Single and double edits to a helical minibinder for a Chloroflexota nucleotidyltransferase domain

The target is a nucleotidyltransferase domain-containing protein from Chloroflexota.

Target sequence: MSRTVTMSDASRVAYWQQRQVEVKKRNQGLAKQARQDARQIAAFLAKHYGVQKVVLFGSLATGPFTADSDIDLAVAGLPVADFFQAYGELMALSDFIIDLKPLEKVDPHFYQRVMTQGEVIYEAIHSG

Starting binder, 84 residues: MEKIFEEIKAILDSIKDGEELKELKRVYNEAKSRGISKRALKKMIEQFILQKVLEEDSELYAEFEGSPALLEFVDELMEIVESN

Predicted starting complex, target first:
Amino acid sequence: MSRTVTMSDASRVAYWQQRQVEVKKRNQGLAKQARQDARQIAAFLAKHYGVQKVVLFGSLATGPFTADSDIDLAVAGLPVADFFQAYGELMALSDFIIDLKPLEKVDPHFYQRVMTQGEVIYEAIHSG
Amino acid sequence: MEKIFEEIKAILDSIKDGEELKELKRVYNEAKSRGISKRALKKMIEQFILQKVLEEDSELYAEFEGSPALLEFVDELMEIVESN
């Protein structure tokens, strides 16, 4: 930038608007990667721990998702005794911070929010 | 609040001398050696504490989650895990 040029008010507004577009594009890319990671985590939990349901919630489900956002997952059918081992293993599947909550034990208001605003990304099929 | 703090402290004290602490240290150090960020390592400690509380008392878990006291216990346990 030339030190002899000052931006007009219109130029400052245009600069700010372009930066907002760039931030939005970056956040959309992060959200896409985070969703891919969440699906990999759900598949891992289903295969290795036999979970019944995985629900994506929080900012990844409802937006906005940013660089500081966590992947918020709720899981049904993960035995309490297996939770910590499963958590340690799933950390290898994503660079995002994972917040994993057992659906069976959360308070009713939180449960209702997850089930109404969340996105089910895995649900076990009843085998007959 | 003070009662909740004492109940959580009792749960965590019971872990500090057992096999669970050994397993936590192993998983923590493995993650650290792979370059997992300190922020992610803190979340792992938080998840461990919350899971242990949940095993003991689901009502206590619901009251403890999101509490300022949780952060204090996370810092304490993380220091213990890193001190060895």
């Amino acid at each position: 930038m030339s030190r002899t040029v000052t931006m007009s008010d219109a130029s400052r507004v245009a600069y700010w608007q372009q930066r907002q577009v760039e931030v939005k594009k970056r956040n959309q890319g992060l959200a896409k990667q985070a969703r891919q990671d969440a699906r990999q985590i759900a598949a891992f939990l289903a295969k290795h721990y036999g979970v019944q349901k995985v629900v994506l919630f929080g900012s990844l489900a409802t937006g906005p998702f940013t660089a500081d956002s966590d992947i918020d997952l709720a899981v049904a059918g993960l035995p309490v005794a297996d939770f910590f081992q499963a958590y340690g293993e799933l950390m290898a599947l994503s660079d995002f911070i994972i917040d994993l909550k057992p659906l069976e034990k959360v308070d009713p208001h939180f449960y209702q929010r997850v089930m109404t605003q969340g996105e089910v990304i895995y649900e076990a099929i009843h085998s007959g | 609040m003070e009662k909740i703090f004492e109940e959580i402290k009792a749960i965590l004290d019971s872990i500090k001398d057992g096999e669970e602490l050994k397993e936590l240290k192993r998983v923590y150090n493995e993650a650290k050696s792979r370059g997992i960020s300190k922020r992610a390592l803190k979340k792992m400690i938080e998840q461990f504490i919350l899971q242990k509380v949940l095993e003991e008392d689901s009502e206590l878990y619901a009251e403890f989650e999101g509490s300022p006291a949780l952060l204090e216990f996370v810092d304490e346990l993380m220091e213990i895990v890193e001190s060895n």

Nothing here was measured in a laboratory: the structures and the binding outcomes alike are computed predictions.

1. Q: Arg39 sits in helix 3 of the binder. What does phenylalanine in its place do?
A: This mutant is a far poorer predicted binder, so the starting design remains the working design. Arg39 hydrogen-bonds to the backbone of the target's Asp68, forms a salt bridge with its Asp70 and rests against its Ile97. With Phe39 the model finds no dependable placement for the binder. Phenylalanine has no charge to offer Asp70, which probably matters here.

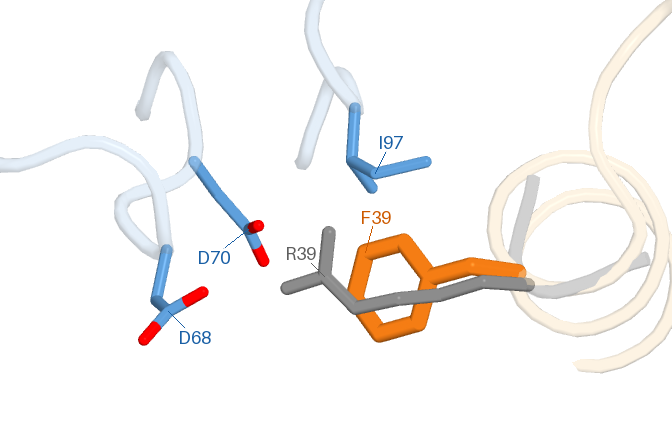
Phenylalanine in place of Arg39, laid onto the earlier design's pose, with the old side chain gray, the new one orange and the target's Asp68, Asp70 and Ile97 blue. Here and below, any dashes link polar atoms that lie close in one sampled model; the text counts only contacts that most of the models share.

2. Q: Two edits in helix 3 come together: glutamine in place of Met44 and glutamate in place of Leu54. How does the pair fare?
A: It ranks far worse, and the working design stays. Met44 lies against the target's Tyr87 and Met91, while Leu54 touches Pro102 and Lys105. The mutant's pose is too uncertain to read new contacts from. Both edits put polar groups where greasy ones were, a likely cost, but this mutant can't say which one hurts.

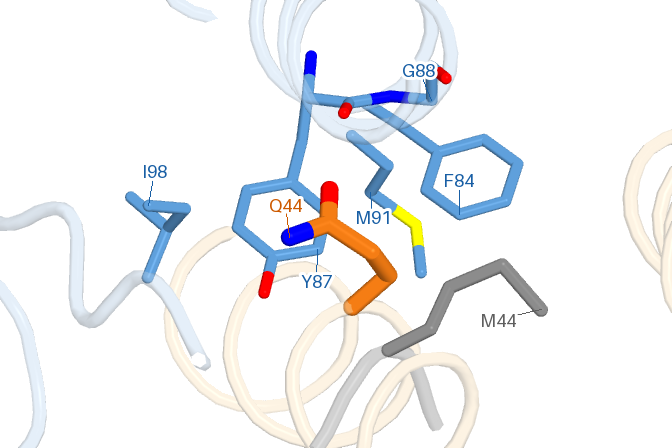
Glutamine in place of Met44, laid onto the earlier design's pose, near the target's Phe84, Tyr87 and Met91.

3. Q: What does glutamine do in place of Phe48, also in helix 3?
A: The edit is computed to be strongly unfavorable, and it is dropped. Phe48 packs against the target's Phe84, one aromatic ring meeting another. No trustworthy pose emerges with Gln48. A polar, non-aromatic side chain is probably a poor partner for that phenylalanine.

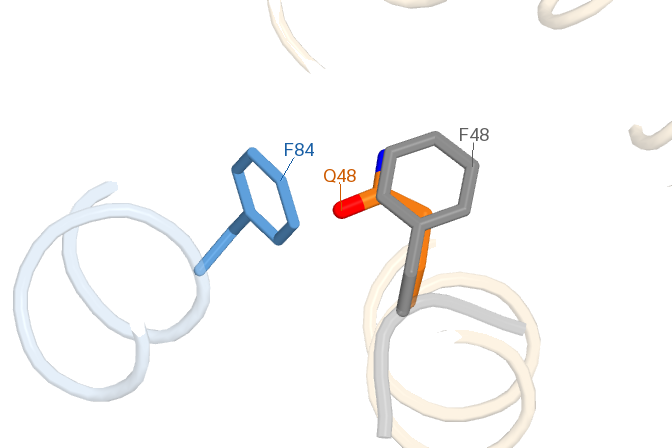
Glutamine in place of Phe48, near the target's Phe84.

4. Q: Glutamate replaces both Gln47 and Gln51, one helical turn apart in helix 3. What follows?
A: This double mutant ranks far worse, leaving the working design as it was. Gln47 touches the target's Tyr87 and hydrogen-bonds to the backbone of Leu100; Gln51 touches Phe83. The model can't place the mutant with confidence. Two added negative charges, with the target's Asp99 nearby, may be part of the trouble, though the edits can't be told apart.

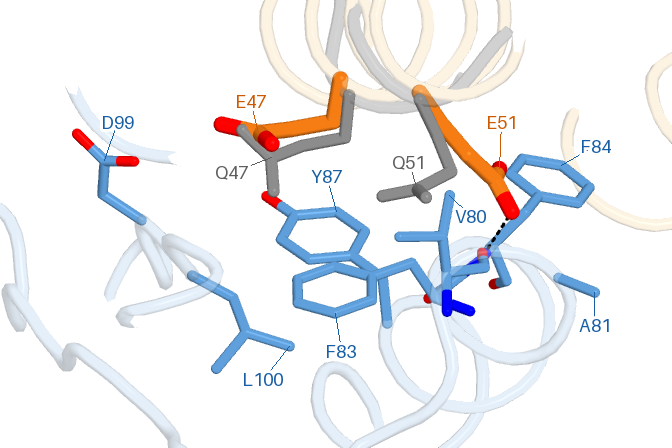
Glutamate in place of Gln47 and Gln51, near the target's Phe83, Tyr87, Asp99 and Leu100.

5. Q: Leu24 is in helix 2. What does methionine do there?
A: The mutant is a poorer predicted binder, and leucine stays. Both side chains pack on the target's Phe84. The edit even brings new contacts elsewhere, from the binder's Gln47 to Phe83 and from Gln51 to Pro102. The contacts therefore don't explain the drop.

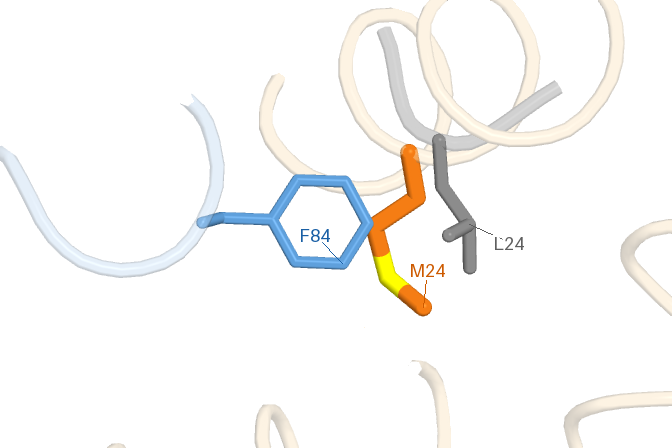
Methionine in place of Leu24, near the target's Phe84.

6. Q: Valine replaces Arg34 in helix 2, and glutamate replaces Gln51 in helix 3. What is the result?
A: Together these edits are computed to be very unfavorable, and neither is kept. Arg34 makes only marginal contact with the target's Ala92, while Gln51 packs on Phe83. Once again the pose can't be trusted. Each edit shifts the binder's charge toward negative, which may suit this acidic target surface poorly, but the blame can't be divided.

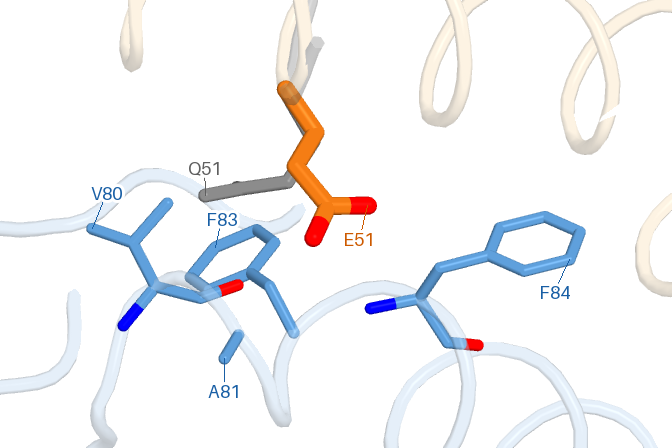
Glutamate in place of Gln51, near the target's Val80, Phe83 and Phe84.

7. Q: Alanine replaces Val27 in helix 2, and glutamate replaces Leu54 in helix 3. How does this pair do?
A: It ranks level with the working design, which is therefore kept. Ala27 still touches the target's Phe84. Leu54 packs on Pro102 and Lys105; Glu54 instead packs on Val80 and Lys105 and forms a salt bridge with that lysine. The new charge pairing may make up for the lost greasy contact.

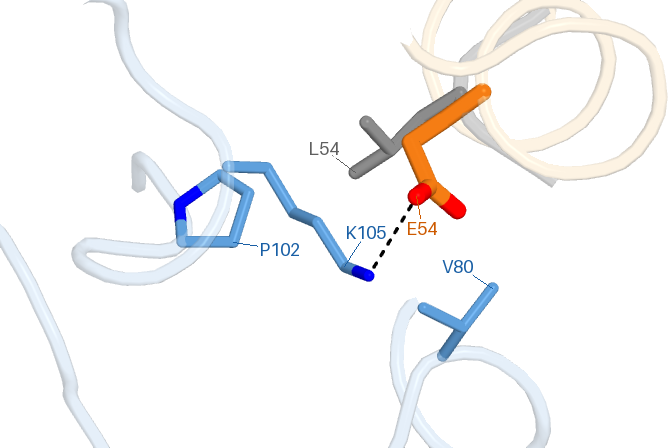
Glutamate in place of Leu54, near the target's Val80, Pro102 and Lys105.

8. Q: What does leucine do in place of Met44?
A: This mutant is a better predicted binder and becomes the working design. Met44 packs on the target's Tyr87 and Met91; Leu44 keeps both and adds Phe84. A compact greasy side chain seems to suit this greasy patch.

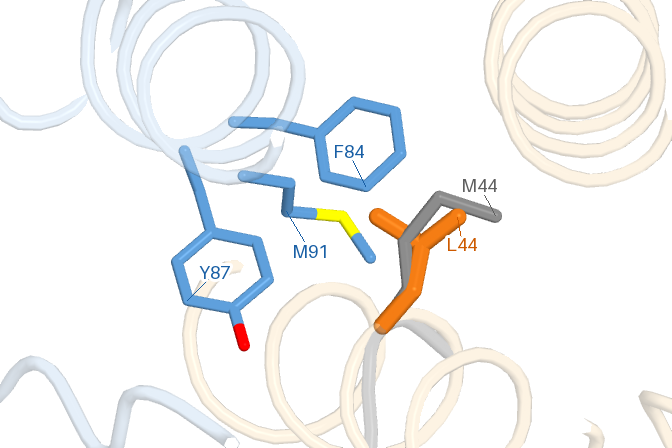
Leucine in place of Met44, near the target's Phe84, Tyr87 and Met91.

9. Q: Arg39 is edited again, this time to tyrosine. What happens?
A: The mutant ranks far worse, so arginine stays. Tyr39 still packs on the target's Ile97, but the hydrogen bond to the backbone of Asp68 and the salt bridge with Asp70 are gone. The binder's Lys43 also loses its salt bridge with Asp99. Tyrosine's polar hydroxyl is evidently no substitute for a positive charge here.

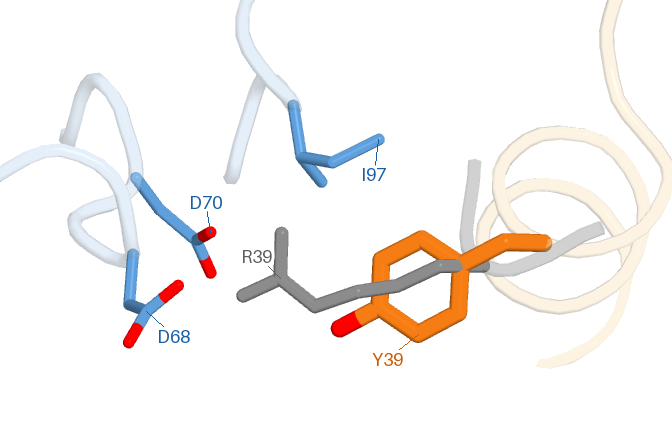
Tyrosine in place of Arg39, near the target's Asp68, Asp70 and Ile97.

10. Q: Lys43 is one turn further along helix 3. What does isoleucine do in its place?
A: The edit is computed to be highly unfavorable, and lysine is retained. Lys43 forms salt bridges with the target's Asp70 and Asp99 and packs on Ile97. Ile43 holds on to Ile97 and adds Tyr87, yet both salt bridges vanish. Extra greasy contact probably can't repay the lost charge.

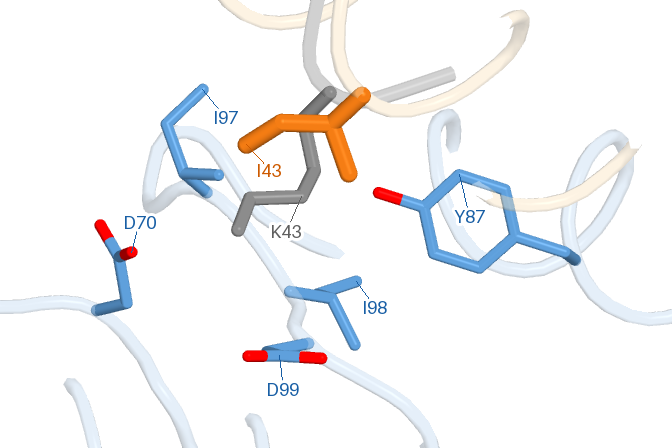
Isoleucine in place of Lys43, near the target's Asp70, Tyr87, Ile97 and Asp99.

11. Q: Tryptophan replaces both Leu44 in helix 3 and Tyr61 in helix 4. What does the model say?
A: There is no real change in rank, and the working design stands. Trp44 keeps the target's Phe84, Tyr87 and Met91, adds Gly88, and hydrogen-bonds to the backbone of Phe84. Trp61, however, loses Tyr61's contact with Pro102, and the binder's Lys43 loses its salt bridge with Asp70. Gains and losses may simply cancel.

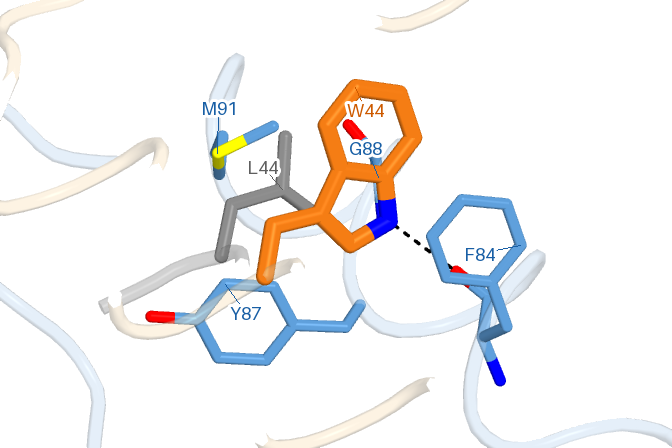
Tryptophan in place of Leu44, near the target's Phe84, Tyr87, Gly88 and Met91.

12. Q: Ala31 lies in helix 2. What does glutamine bring?
A: The mutant ranks better and is the new working design. Ala31 has no lasting contact with the target, whereas Gln31 hydrogen-bonds to the backbone of Gly88 and packs on Met91. A longer, polar side chain likely reaches what alanine can't.

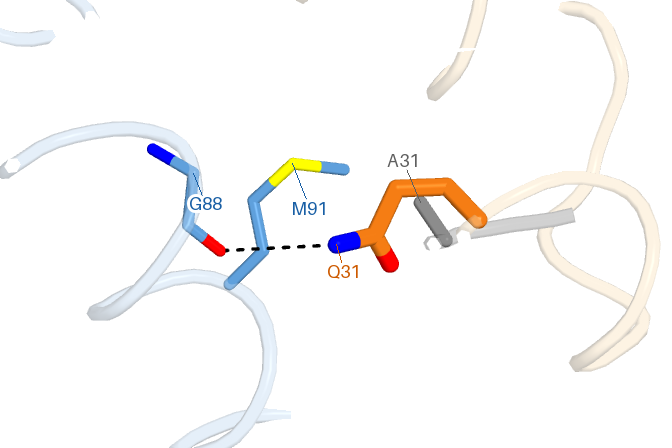
Glutamine in place of Ala31, near the target's Gly88 and Met91.

13. Q: What does proline do in place of Ala40, in helix 3?
A: It makes a poorer predicted binder, and alanine is kept. Both residues pack on the target's Ile97, so the contacts don't account for the loss. Proline's rigid ring restricts the backbone, which may be the cost.

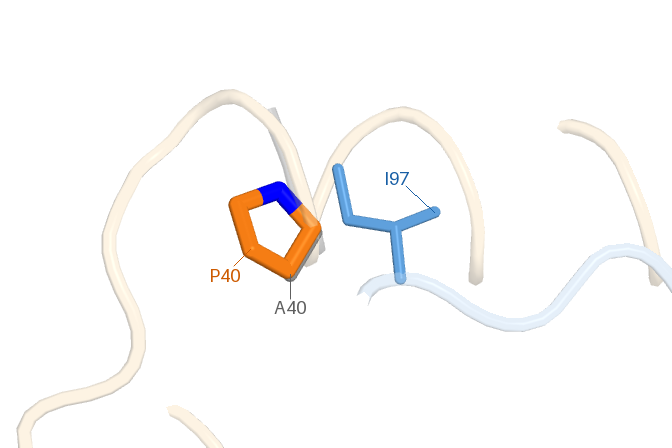
Proline in place of Ala40, near the target's Ile97.

14. Q: Histidine replaces Ile36 in a loop, and lysine replaces Glu65 in helix 4. How does this pair rank?
A: Better, and both edits are carried into the working design. Ile36 only grazes the target's Met91, while His36 packs on it. Glu65 pairs with Lys101 but sits near the like-charged Asp99; Lys65 forms a salt bridge with Asp107 instead. Relief from that repulsion may help, though the two edits' shares can't be separated.

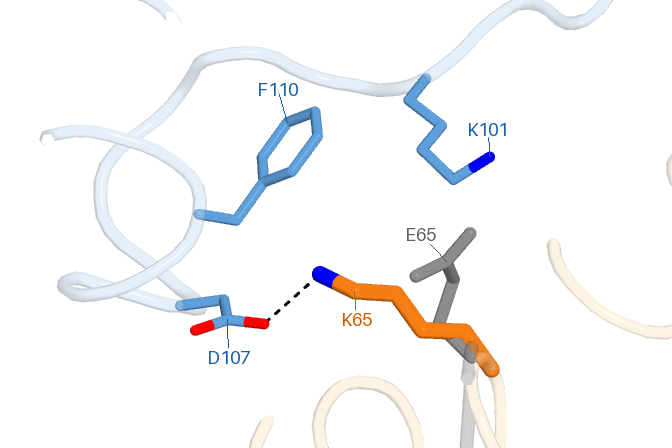
Lysine in place of Glu65, near the target's Lys101, Asp107 and Phe110.

15. Q: Phenylalanine replaces Glu23 in helix 2, and valine replaces Leu44 in helix 3. What is the outcome?
A: The pair is computed to be unfavorable, and the working design is unchanged. Glu23 has no steady target contact; Phe23 packs on the target's Phe84 and Gln85. Val44 keeps Phe84 and Met91 but loses Tyr87, and contacts from the binder's Gln47, Ser58 and Tyr61 to Leu100 and Val106 go too. Valine's smaller size may contribute, but neither edit is isolated.

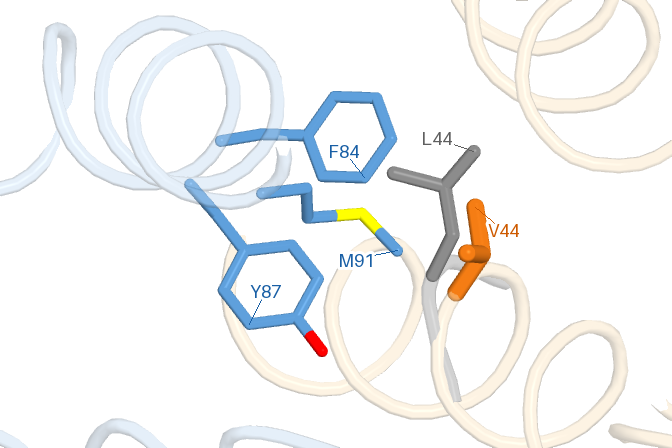
Valine in place of Leu44, near the target's Phe84, Tyr87 and Met91.

16. Q: Phenylalanine replaces Glu23 again, now with glutamate in place of Arg39. What does this do?
A: The mutant is a far poorer predicted binder and is set aside. Phe23 packs on the target's Phe84, Gln85 and Gly88, but Glu39 has no steady contact, losing Arg39's salt bridge with Asp70 and its packing on Ile97. The whole binder shifts, and Leu24 and Val27 leave Phe84. Reversing the charge beside an aspartate is a likely contributor, though the edits came together.

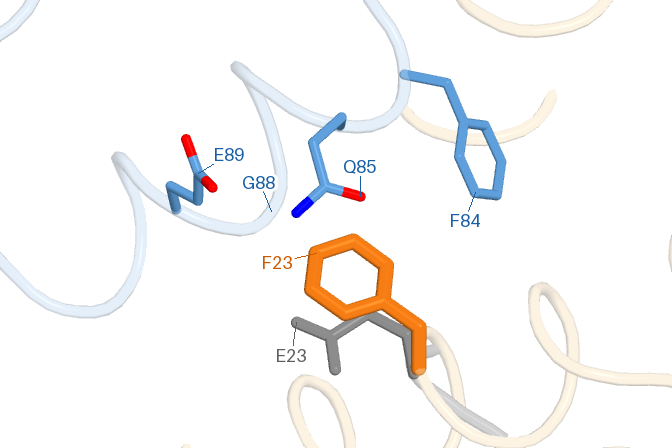
Phenylalanine in place of Glu23, with the old binder laid onto the new pose, near the target's Phe84, Gln85 and Gly88.

17. Q: Glu56 is in helix 3. What does alanine do there?
A: It ranks about the same, so the working design is kept. Neither side chain has a steady contact with the target, and the only gain is the binder's Leu54 touching Val106. A position away from the interface has little to change.

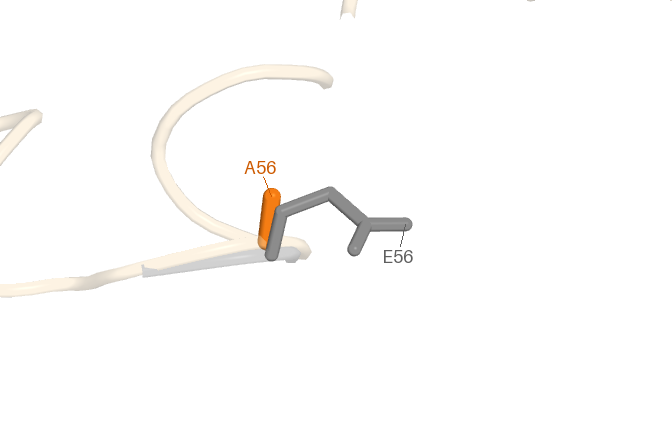
Alanine in place of Glu56, with no target residue close enough to be drawn.

18. Q: What does alanine do in place of Gln51?
A: The prediction barely moves, and glutamine remains. Gln51 hydrogen-bonds to the backbone of the target's Val80 and Phe84 and packs on both, as well as on Phe83. Ala51 keeps only Phe83. Those extra contacts seem to count for little in the prediction.

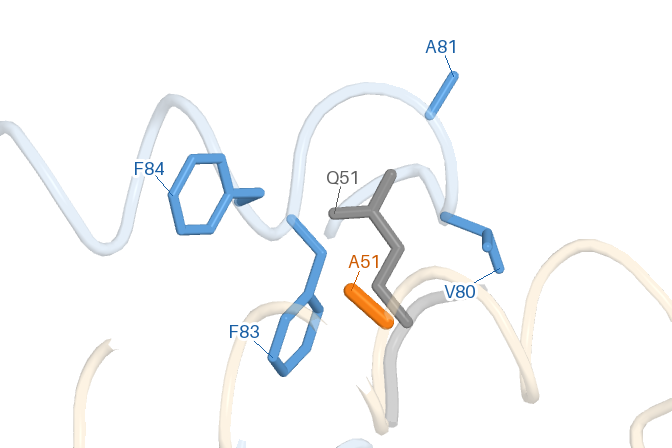
Alanine in place of Gln51, near the target's Val80, Phe83 and Phe84.

The best design overall is the mutant from trial 14. It carries Leu44, Gln31, His36 and Lys65, and is a far better predicted binder than the start.

Final binder: MEKIFEEIKAILDSIKDGEELKELKRVYNEQKSRGHSKRALKKLIEQFILQKVLEEDSELYAEFKGSPALLEFVDELMEIVESN

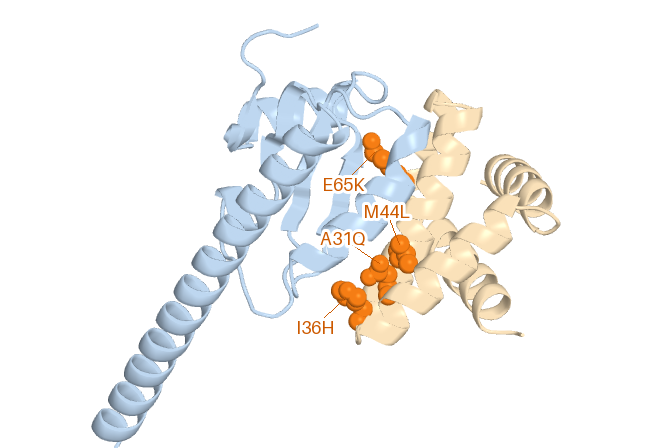
The whole final complex, target pale blue and binder pale orange, with the side chains that differ from the start as orange spheres.

What does this target want from a binder? The predictions favor a greasy core flanked by positive charge. The target's Phe84, Tyr87 and Met91 call for leucine at binder positions 24 and 44 and an aromatic side chain at 48. At 44, leucine beats methionine; tryptophan held level alongside a second edit, while glutamine and valine each appeared only in pairs that fell. Beside this core, glutamine at 31 gains the backbone of Gly88.

The target's Asp70 and Asp99 call for arginine at 39 and lysine at 43. Every replacement tried at either position ranks far worse, although glutamate at 39 was tested only with another edit. Histidine at 36 and lysine at 65, facing Met91 and Asp107, are favored as a pair.

Positions 51 and 56 accept alanine, and the paired edits at 27 and 54 were tolerated together. The predictions advise against proline at 40 and against losing positive charge near the aspartates. They also give reason for caution over glutamate at 51 and phenylalanine at 23, since every pair containing either one fell, though neither was tested alone.